User: A methionine sits amid a run of acidic residues on a loop of my target, a YHS domain-containing protein from Verrucomicrobiae. I have a helical minibinder facing that loop.

Target: MKTLHGCLAACILLASCAQDAEQPTAHAVSRIAPPKPKPAPMPYPLETCLVTDDDLDEMDERVSTVHRGQTFEFCCKPCLAKFKKHPEKYAAIFSSKQ

Starting binder: QSLVEEVYYYRRHLGKEEAARLARALLRAVPIEEIAREFRRSSSAKRKRAFARSLFRAAKEMRREGERLSREQERFLREQKRVLEEIAARMA

Predicted starting complex, target first:
């Protein structure tokens, strides 16, 4: 009784069934693709506020903004306001501290 | 040596974490009115700022651990935070 050929044929058919698995169809790919997500801004890498040089960990809350793909964190709203008034000044200070 | 100056020396020599541990002990052991008096007696804006920042860190850690501050302690800390924010607003 040589039914082991059916077992080998099943293994060959399993390999053939792998080819029968449909690739994602062209119509699924050719549908309107969702818009690509915008890159997330870089996280703020420093431990201190650029305006006051204070340790950010000493406050319960921080405020933040994104400028040219970079997140900036501050100890208080007046510090954020000063950054927004002079962003290139503080971006230069930021670059010097990296 | 005053409380303000002692916390300032801790901050300089032992670090912000140790200064915050001292500030926490002060919040637990010293009436807030006495801490406020120490603030008024100090003429050093730099040392008062360092002391206030150490108190803020201590209070943050106490709240995170579920330890409640009194209404008077919270009022004092809010007042000092407002003062520091006003100073930051006036910086060139």

Reply: That is the target's Met59, flanked by Asp54, Asp55, Asp57, Glu58, Asp60 and Glu61. Every structure and binding outcome I describe is computed, and none is measured.

User: The first trial is E85Q+M91Q. The binder's Glu85, in helix 5, rests on target Cys76, and Met91, in its tail, lies against target Lys82 with a backbone hydrogen bond. Estimate whether this improves, impairs or maintains binding.

Reply: It likely impairs binding, so the starting sequence remains the working design. The variant has no reliable placement on the target, leaving the cause unclear.

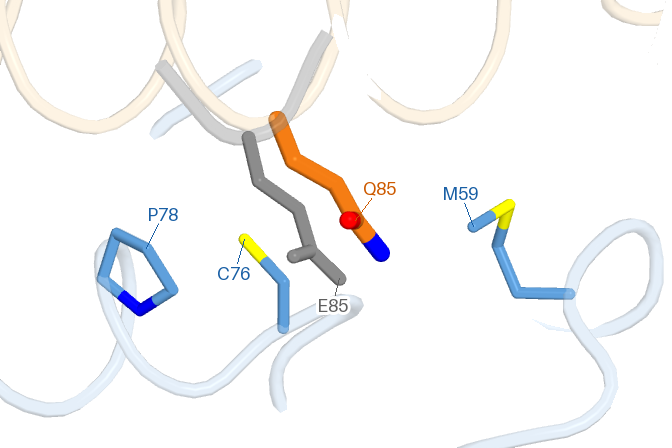
E85Q near target Met59, Cys76 and Pro78, with the old side chain gray, the new one orange and target residues blue. These views use one predicted model apiece and draw its polar contacts as dashes; the text counts only contacts that most of the models share.

User: Lys16 in helix 2 and Arg57 in helix 4 both form salt bridges with target Asp55, and Arg57 also touches target Glu58. Would K16R+R57M disrupt binding?

Reply: Yes, binding is predicted to suffer, and neither mutation is kept. The new contacts are uncertain. Methionine removes a positive charge beside an acidic loop, a plausible cost, though the bulkier arginine at 16 may contribute.

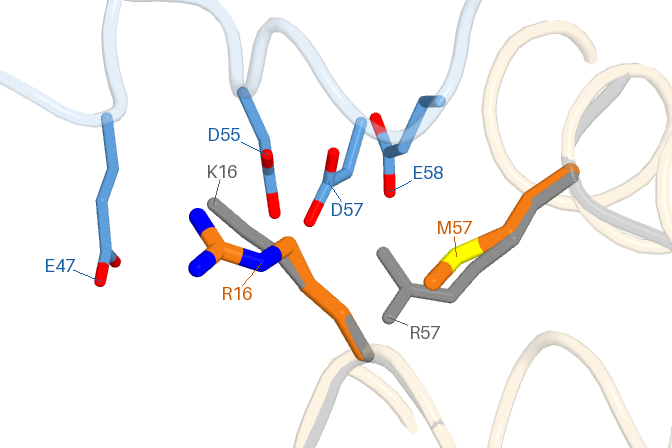
K16R+R57M laid onto the earlier pose, with target Glu47, Asp55, Asp57 and Glu58.

User: In helix 5, Arg71 has no steady target contact, while Ala89 touches target Pro78 and makes a backbone hydrogen bond to target Lys82. Would R71P+A89R be a step backward?

Reply: No, a predicted step forward, and this becomes the working design. Pro71 makes no steady contact either, and Arg89 has the same partners as alanine, so the contacts don't explain the gain.

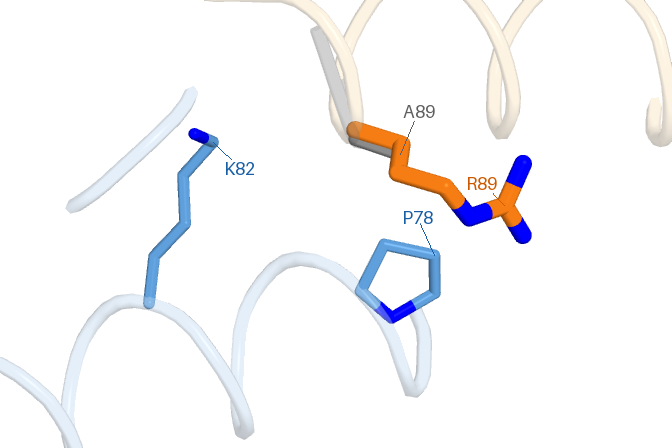
A89R beside target Pro78 and Lys82.

User: Arg53, in helix 4, forms salt bridges with target Asp54 and Glu58 and hydrogen-bonds to the backbone of target Asp55. Glu85 touches target Cys76. Will the target be bound less tightly after R53P+E85L?

Reply: Yes, far less tightly in the prediction, so the pair is dropped. No dependable complex emerges. Proline cannot make those salt bridges and may distort the helix, although Leu85 could share the blame.

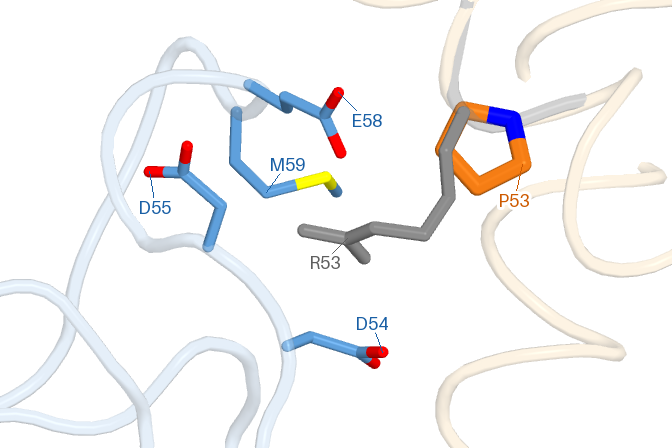
R53P laid onto the earlier pose, with target Asp54, Asp55, Glu58 and Met59.

User: Arg11, in helix 1, pairs with target Glu58, and Met91 has its backbone bond to target Lys82. Tell me whether R11Y+M91A affects binding.

Reply: It seems to: predicted binding weakens greatly, and the working design stands. The binder's position becomes uncertain. Losing the charge at 11 may matter, as may shortening the side chain at 91.

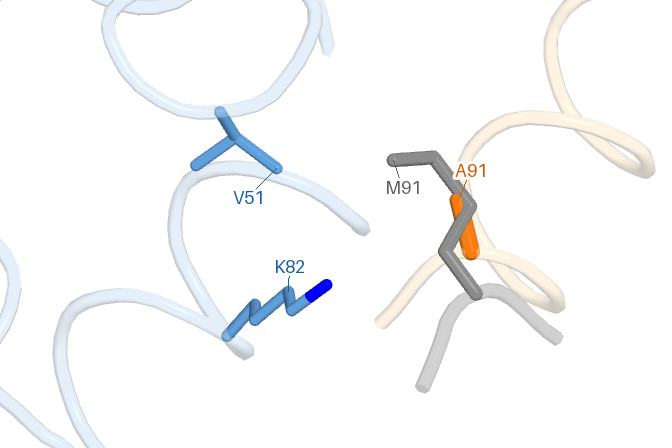
M91A with target Val51 and Lys82.

User: Arg12, also in helix 1, makes no lasting contact with the target. Estimate whether R12E improves, impairs or maintains binding.

Reply: It likely improves binding, and R12E joins the working design. Glu12 makes no lasting contact either, so any explanation is indirect. It might ease repulsion among the binder's many positive residues.

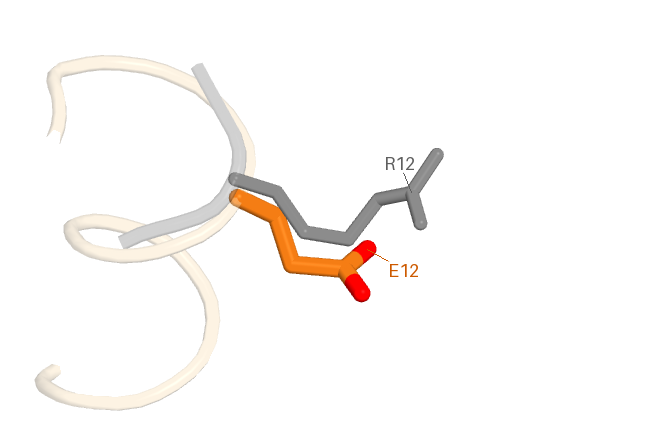
R12E, with no target residue close enough to draw.

User: Would K16G+R53H disrupt binding? Lys16 pairs with target Asp55, and Arg53 with target Asp54 and Glu58.

Reply: Yes, modelled binding is severely disrupted, and the variant is set aside. It has no trustworthy pose. Glycine gives up a salt bridge and may loosen helix 2, but this pair cannot tell us what either mutation does alone.

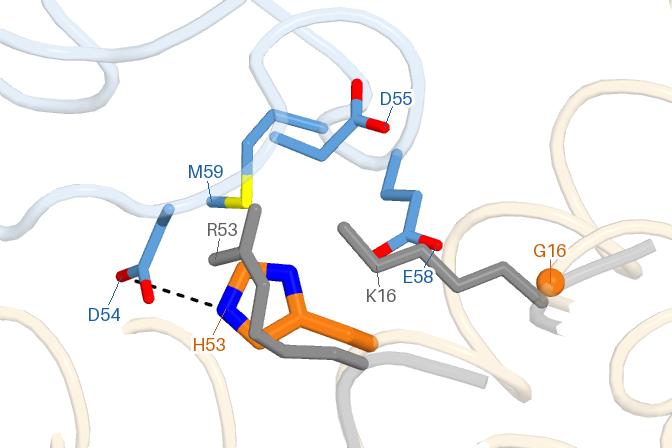
K16G+R53H with target Asp54, Asp55, Glu58 and Met59.

User: Phe56, in helix 4, lies against target Met59, and Lys16 still pairs with target Asp55. Would K16I+F56L be a step backward?

Reply: Yes, computed binding worsens sharply, so neither is adopted. Without a clear docking arrangement, I can only suggest that the lost charge at 16, a smaller surface against the methionine, or both are responsible.

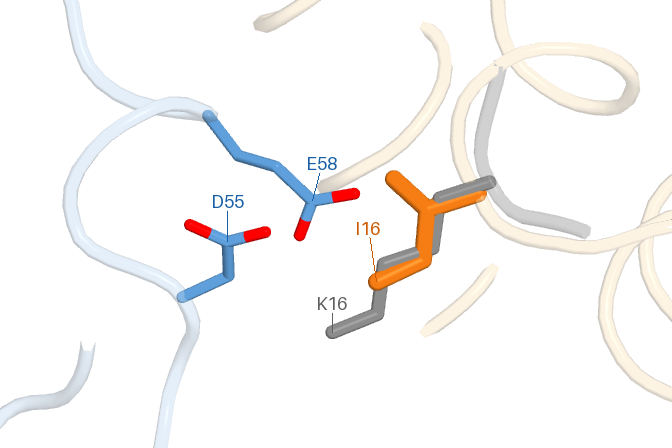
K16I laid onto the earlier pose, with target Asp55 and Glu58.

User: Glu34, in helix 3, has no steady target contact, and Arg53 holds target Asp54, Glu58 and the Asp55 backbone. Will the target be bound less tightly after E34R+R53H?

Reply: No, it is predicted to be bound far more tightly, and both mutations enter the working design. His53 hydrogen-bonds to target Asp54 and Glu58 and nestles against them and Met59. The binder's Arg57 gains salt bridges to target Asp55 and Glu58, and Arg49 reaches target Thr52, while Lys60 and Met91 lose some packing.

The compact ring may let neighboring side chains settle against the loop. Arg34 makes no steady contact, but its charge could suit an acidic site, so neither mutation gets sole credit.

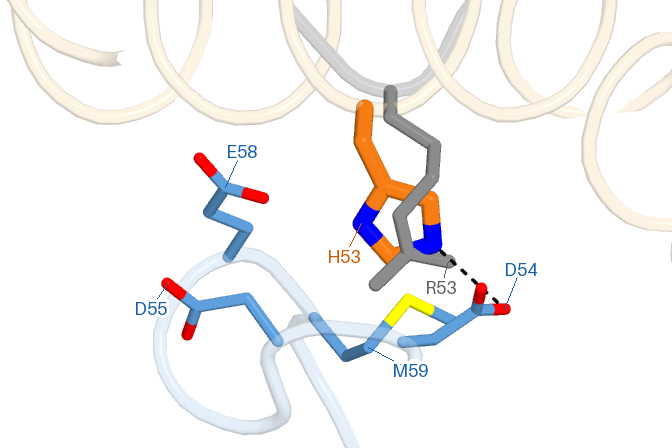
R53H among target Asp54, Asp55, Glu58 and Met59.

User: Ala92, at the binder's end, only grazes target Lys89. Tell me whether A92E affects binding.

Reply: It doesn't appear to in the prediction, and Ala92 stays. Glu92 merely brushes target Lys82 and Lys89, and His53 loses its packing against target Glu58. The chain end may be too mobile to hold a useful salt bridge.

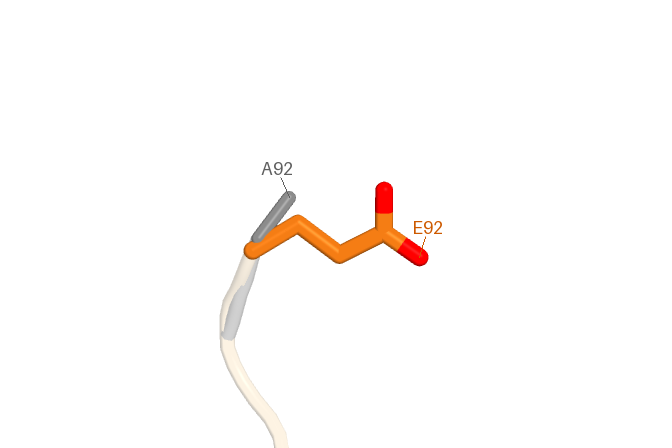
A92E, with no target residue near enough to show.

User: Arg11 pairs with target Glu58, and Phe56 covers target Met59. Estimate whether R11K+F56N improves, impairs or maintains binding.

Reply: It likely impairs binding a great deal, and is not kept. Lys11 preserves the salt bridge, while Asn56 trades the methionine contact for a hydrogen bond to the target's Glu58 backbone. The binder's Lys81 also leaves Met59, and His53 loses its hydrogen bond to Glu58. Poorer cover for the methionine is a possible cause.

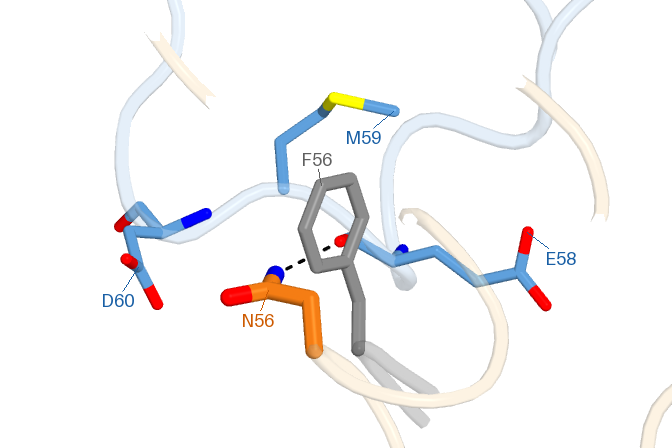
F56N with target Glu58, Met59 and Asp60.

User: Would F56N alone, removing that same ring from target Met59, disrupt binding?

Reply: Yes, weaker binding is predicted, so Phe56 stays. Asn56 again bonds to the target's Glu58 backbone, and His53 again loses its bond to that residue. A new salt bridge from Lys81 to target Glu61 doesn't compensate. This suggests that nonpolar packing at 56 is worth more than a polar bond, and the larger drop with R11K hints that arginine is preferable at 11.

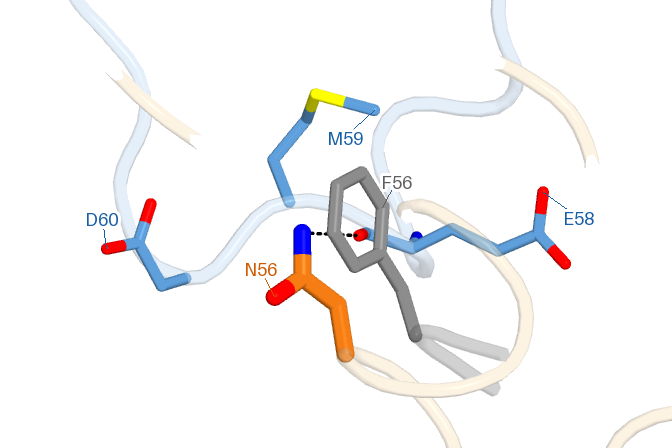
The single mutation F56N beside target Glu58, Met59 and Asp60.

User: Glu85 now touches target Cys76 and Pro78, and Arg89 contacts target Pro78 and Lys82. Would E85K+R89A be a step backward?

Reply: Yes, a long step backward in predicted binding, and the working design is unchanged. Lys85 turns toward target Met59 and forms salt bridges with Asp60 and Glu61, while Ala89 keeps arginine's partners. The binder's Lys60 and Lys81 lose contacts with Met59. Leaving the target's Cys76 and Pro78 may cost position 85 more than the new bridges return, though R89A may hurt too.

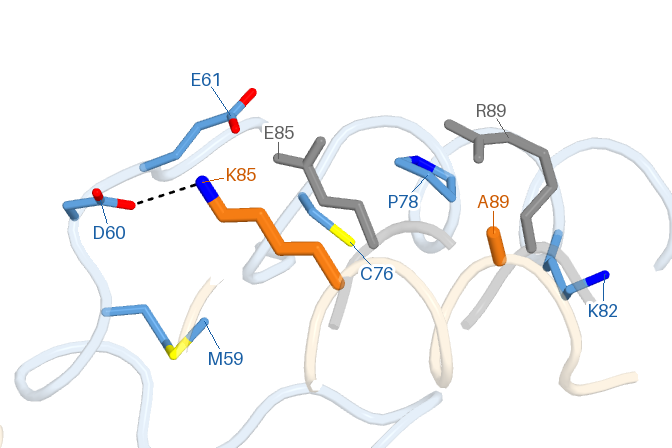
E85K+R89A with target Met59, Asp60, Glu61, Cys76, Pro78 and Lys82.

User: His53 hydrogen-bonds to target Asp54 and Glu58, and Arg89 sits on target Pro78. Will the target be bound less tightly after H53M+R89A?

Reply: Yes, much less tightly as modelled, so both are discarded. Met53 fits against target Asp54, Glu58 and Met59 but lacks histidine's hydrogen bonds, suggesting that filling the space is not enough. Ala89 retains the old contacts, yet its effect cannot be separated out.

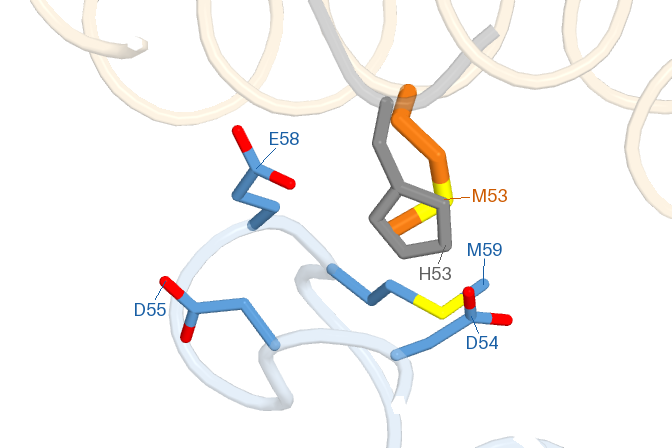
H53M among target Asp54, Asp55, Glu58 and Met59.

User: Lys60, in helix 4, bonds to the target backbone at Asp57 and Met59 and leans on Glu58. His53 touches target Asp54, Glu58 and Met59. Tell me whether H53N+K60L affects binding.

Reply: It seems to: computed binding weakens markedly, and the pair is rejected. Asn53 keeps only a hydrogen bond to target Asp54, and Leu60 simply rests on target Asp60. The binder's Arg57 also loses its salt bridges, so the polar contacts along this loop probably depend on one another.

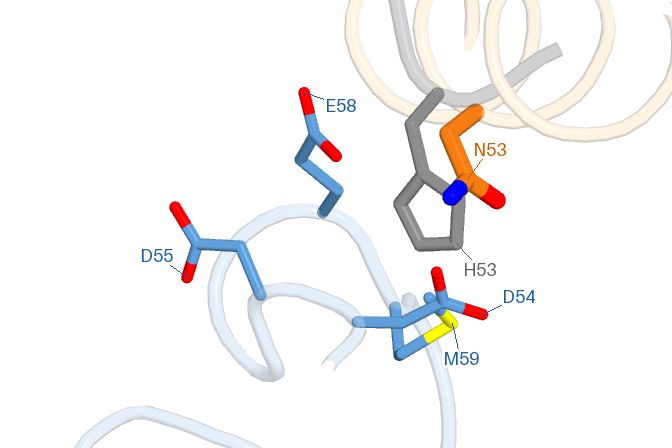
H53N with target Asp54, Asp55, Glu58 and Met59.

User: In helix 5, Lys81 lies along target Met59 and Arg89 along target Pro78. Estimate whether K81W+R89M improves, impairs or maintains binding.

Reply: It likely impairs binding severely, and neither is carried forward. No convincing bound arrangement appears. Tryptophan might crowd the methionine, but there are no reliable contacts to confirm that.

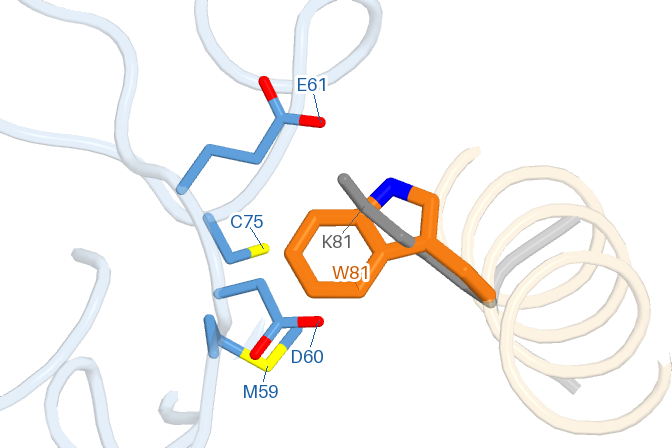
K81W near target Met59, Asp60, Glu61 and Cys75.

User: Arg49, in helix 4, touches target Thr52 and pairs with target Asp54. Arg89 has its contacts with target Pro78 and Lys82. Would R49A+R89P disrupt binding?

Reply: Yes, heavy disruption is predicted, and both arginines stay. The binder finds no settled position. Alanine removes a salt bridge and proline may break the end of helix 5, and either could be enough.

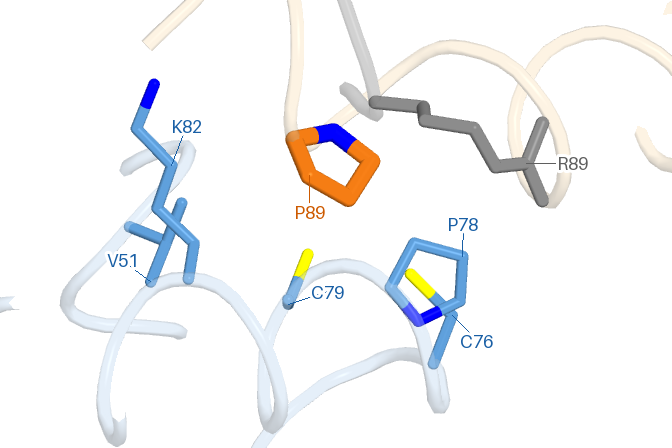
R89P with target Val51, Cys76, Pro78, Cys79 and Lys82.

User: Would E85S+R89L be a step backward? Glu85 rests on target Cys76 and Pro78, and Arg89 shares that proline.

Reply: Yes, expected binding worsens greatly, so the working design holds. Leu89 keeps the old contacts and adds target Cys79, but Ser85 only skims target Met59, and Met91 slips off target Val51. Serine may be too short to replace glutamate's packing, and losing the arginine could add to the cost.

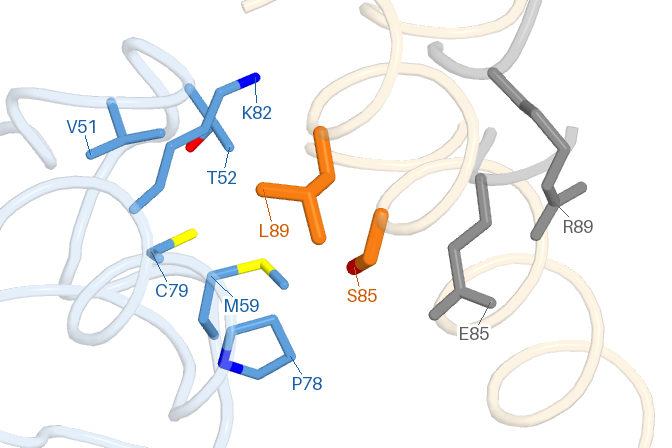
E85S+R89L, with the old binder laid onto the new pose, near target Val51, Thr52, Met59, Pro78, Cys79 and Lys82.

User: Arg49 pairs with target Asp54, and Lys60 bonds to the target backbone at Asp57 and Met59. Will the target be bound less tightly after R49S+K60W?

Reply: Yes, far less tightly by prediction, and the variant is dropped. Its placement is too uncertain to read contacts from. Both mutations remove positive charge facing the acidic loop, which probably contributes.

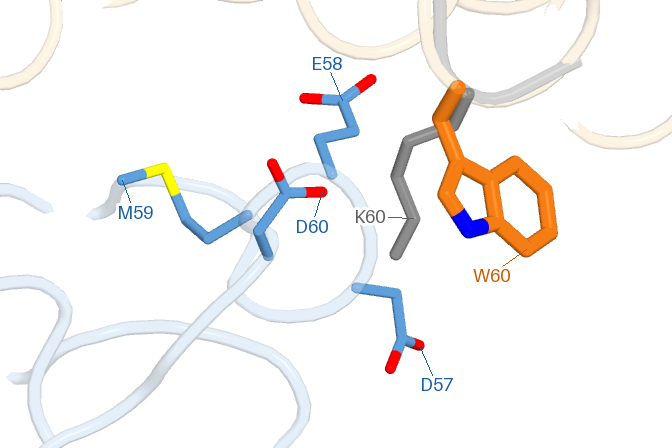
K60W laid onto the earlier pose, with target Asp57, Glu58, Met59 and Asp60.

User: Which design comes out best overall?

Reply: The one carrying R12E+E34R+R53H+R71P+A89R. It is predicted to bind far better than the start, with a confidently modelled interface.

Its sequence: QSLVEEVYYYREHLGKEEAARLARALLRAVPIERIAREFRRSSSAKRKRAFAHSLFRAAKEMRREGERLSPEQERFLREQKRVLEEIARRMA

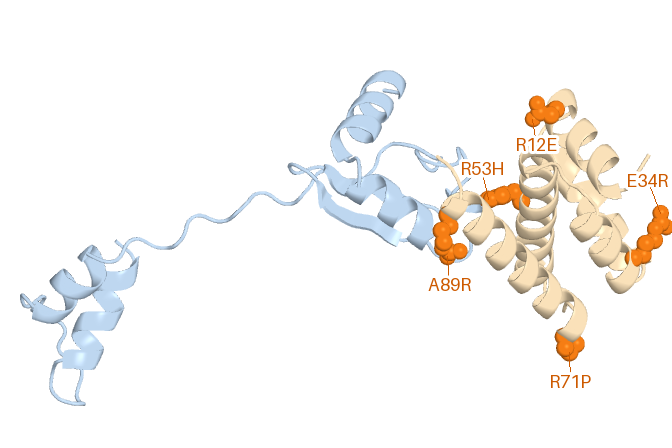
The whole final complex, with the target pale blue, the binder pale orange and side chains that differ from the start as orange spheres.

User: What does this target want from a binder?

Reply: The predictions favor positive side chains along its acidic loop. Binder Arg11 meets target Glu58, Lys16 meets Asp55, Arg49 meets Asp54, Arg57 meets Asp55 and Glu58, and Arg63 meets Asp60, while Lys60 bonds to the loop's backbone. At binder position 53 they favor histidine, which both packs and hydrogen-bonds, although its gain appears only together with Arg34.

Around target Met59 they favor the binder's aromatic Phe56 and the long chain of Lys81. Further along, binder Glu85 and Arg89 cover the target's Cys76 and Pro78 patch, and Arg89 and Met91 make backbone bonds to target Lys82. Positions outside the interface can matter too, as R12E shows.

The predictions argue against a small polar residue at 56. Less certainly, because those mutations come in pairs, they also disfavor stripping positive charge from 11, 16, 49, 57 or 60, placing proline at 53 or 89, placing tryptophan at 60 or 81, and replacing Glu85, even when the replacement makes new salt bridges.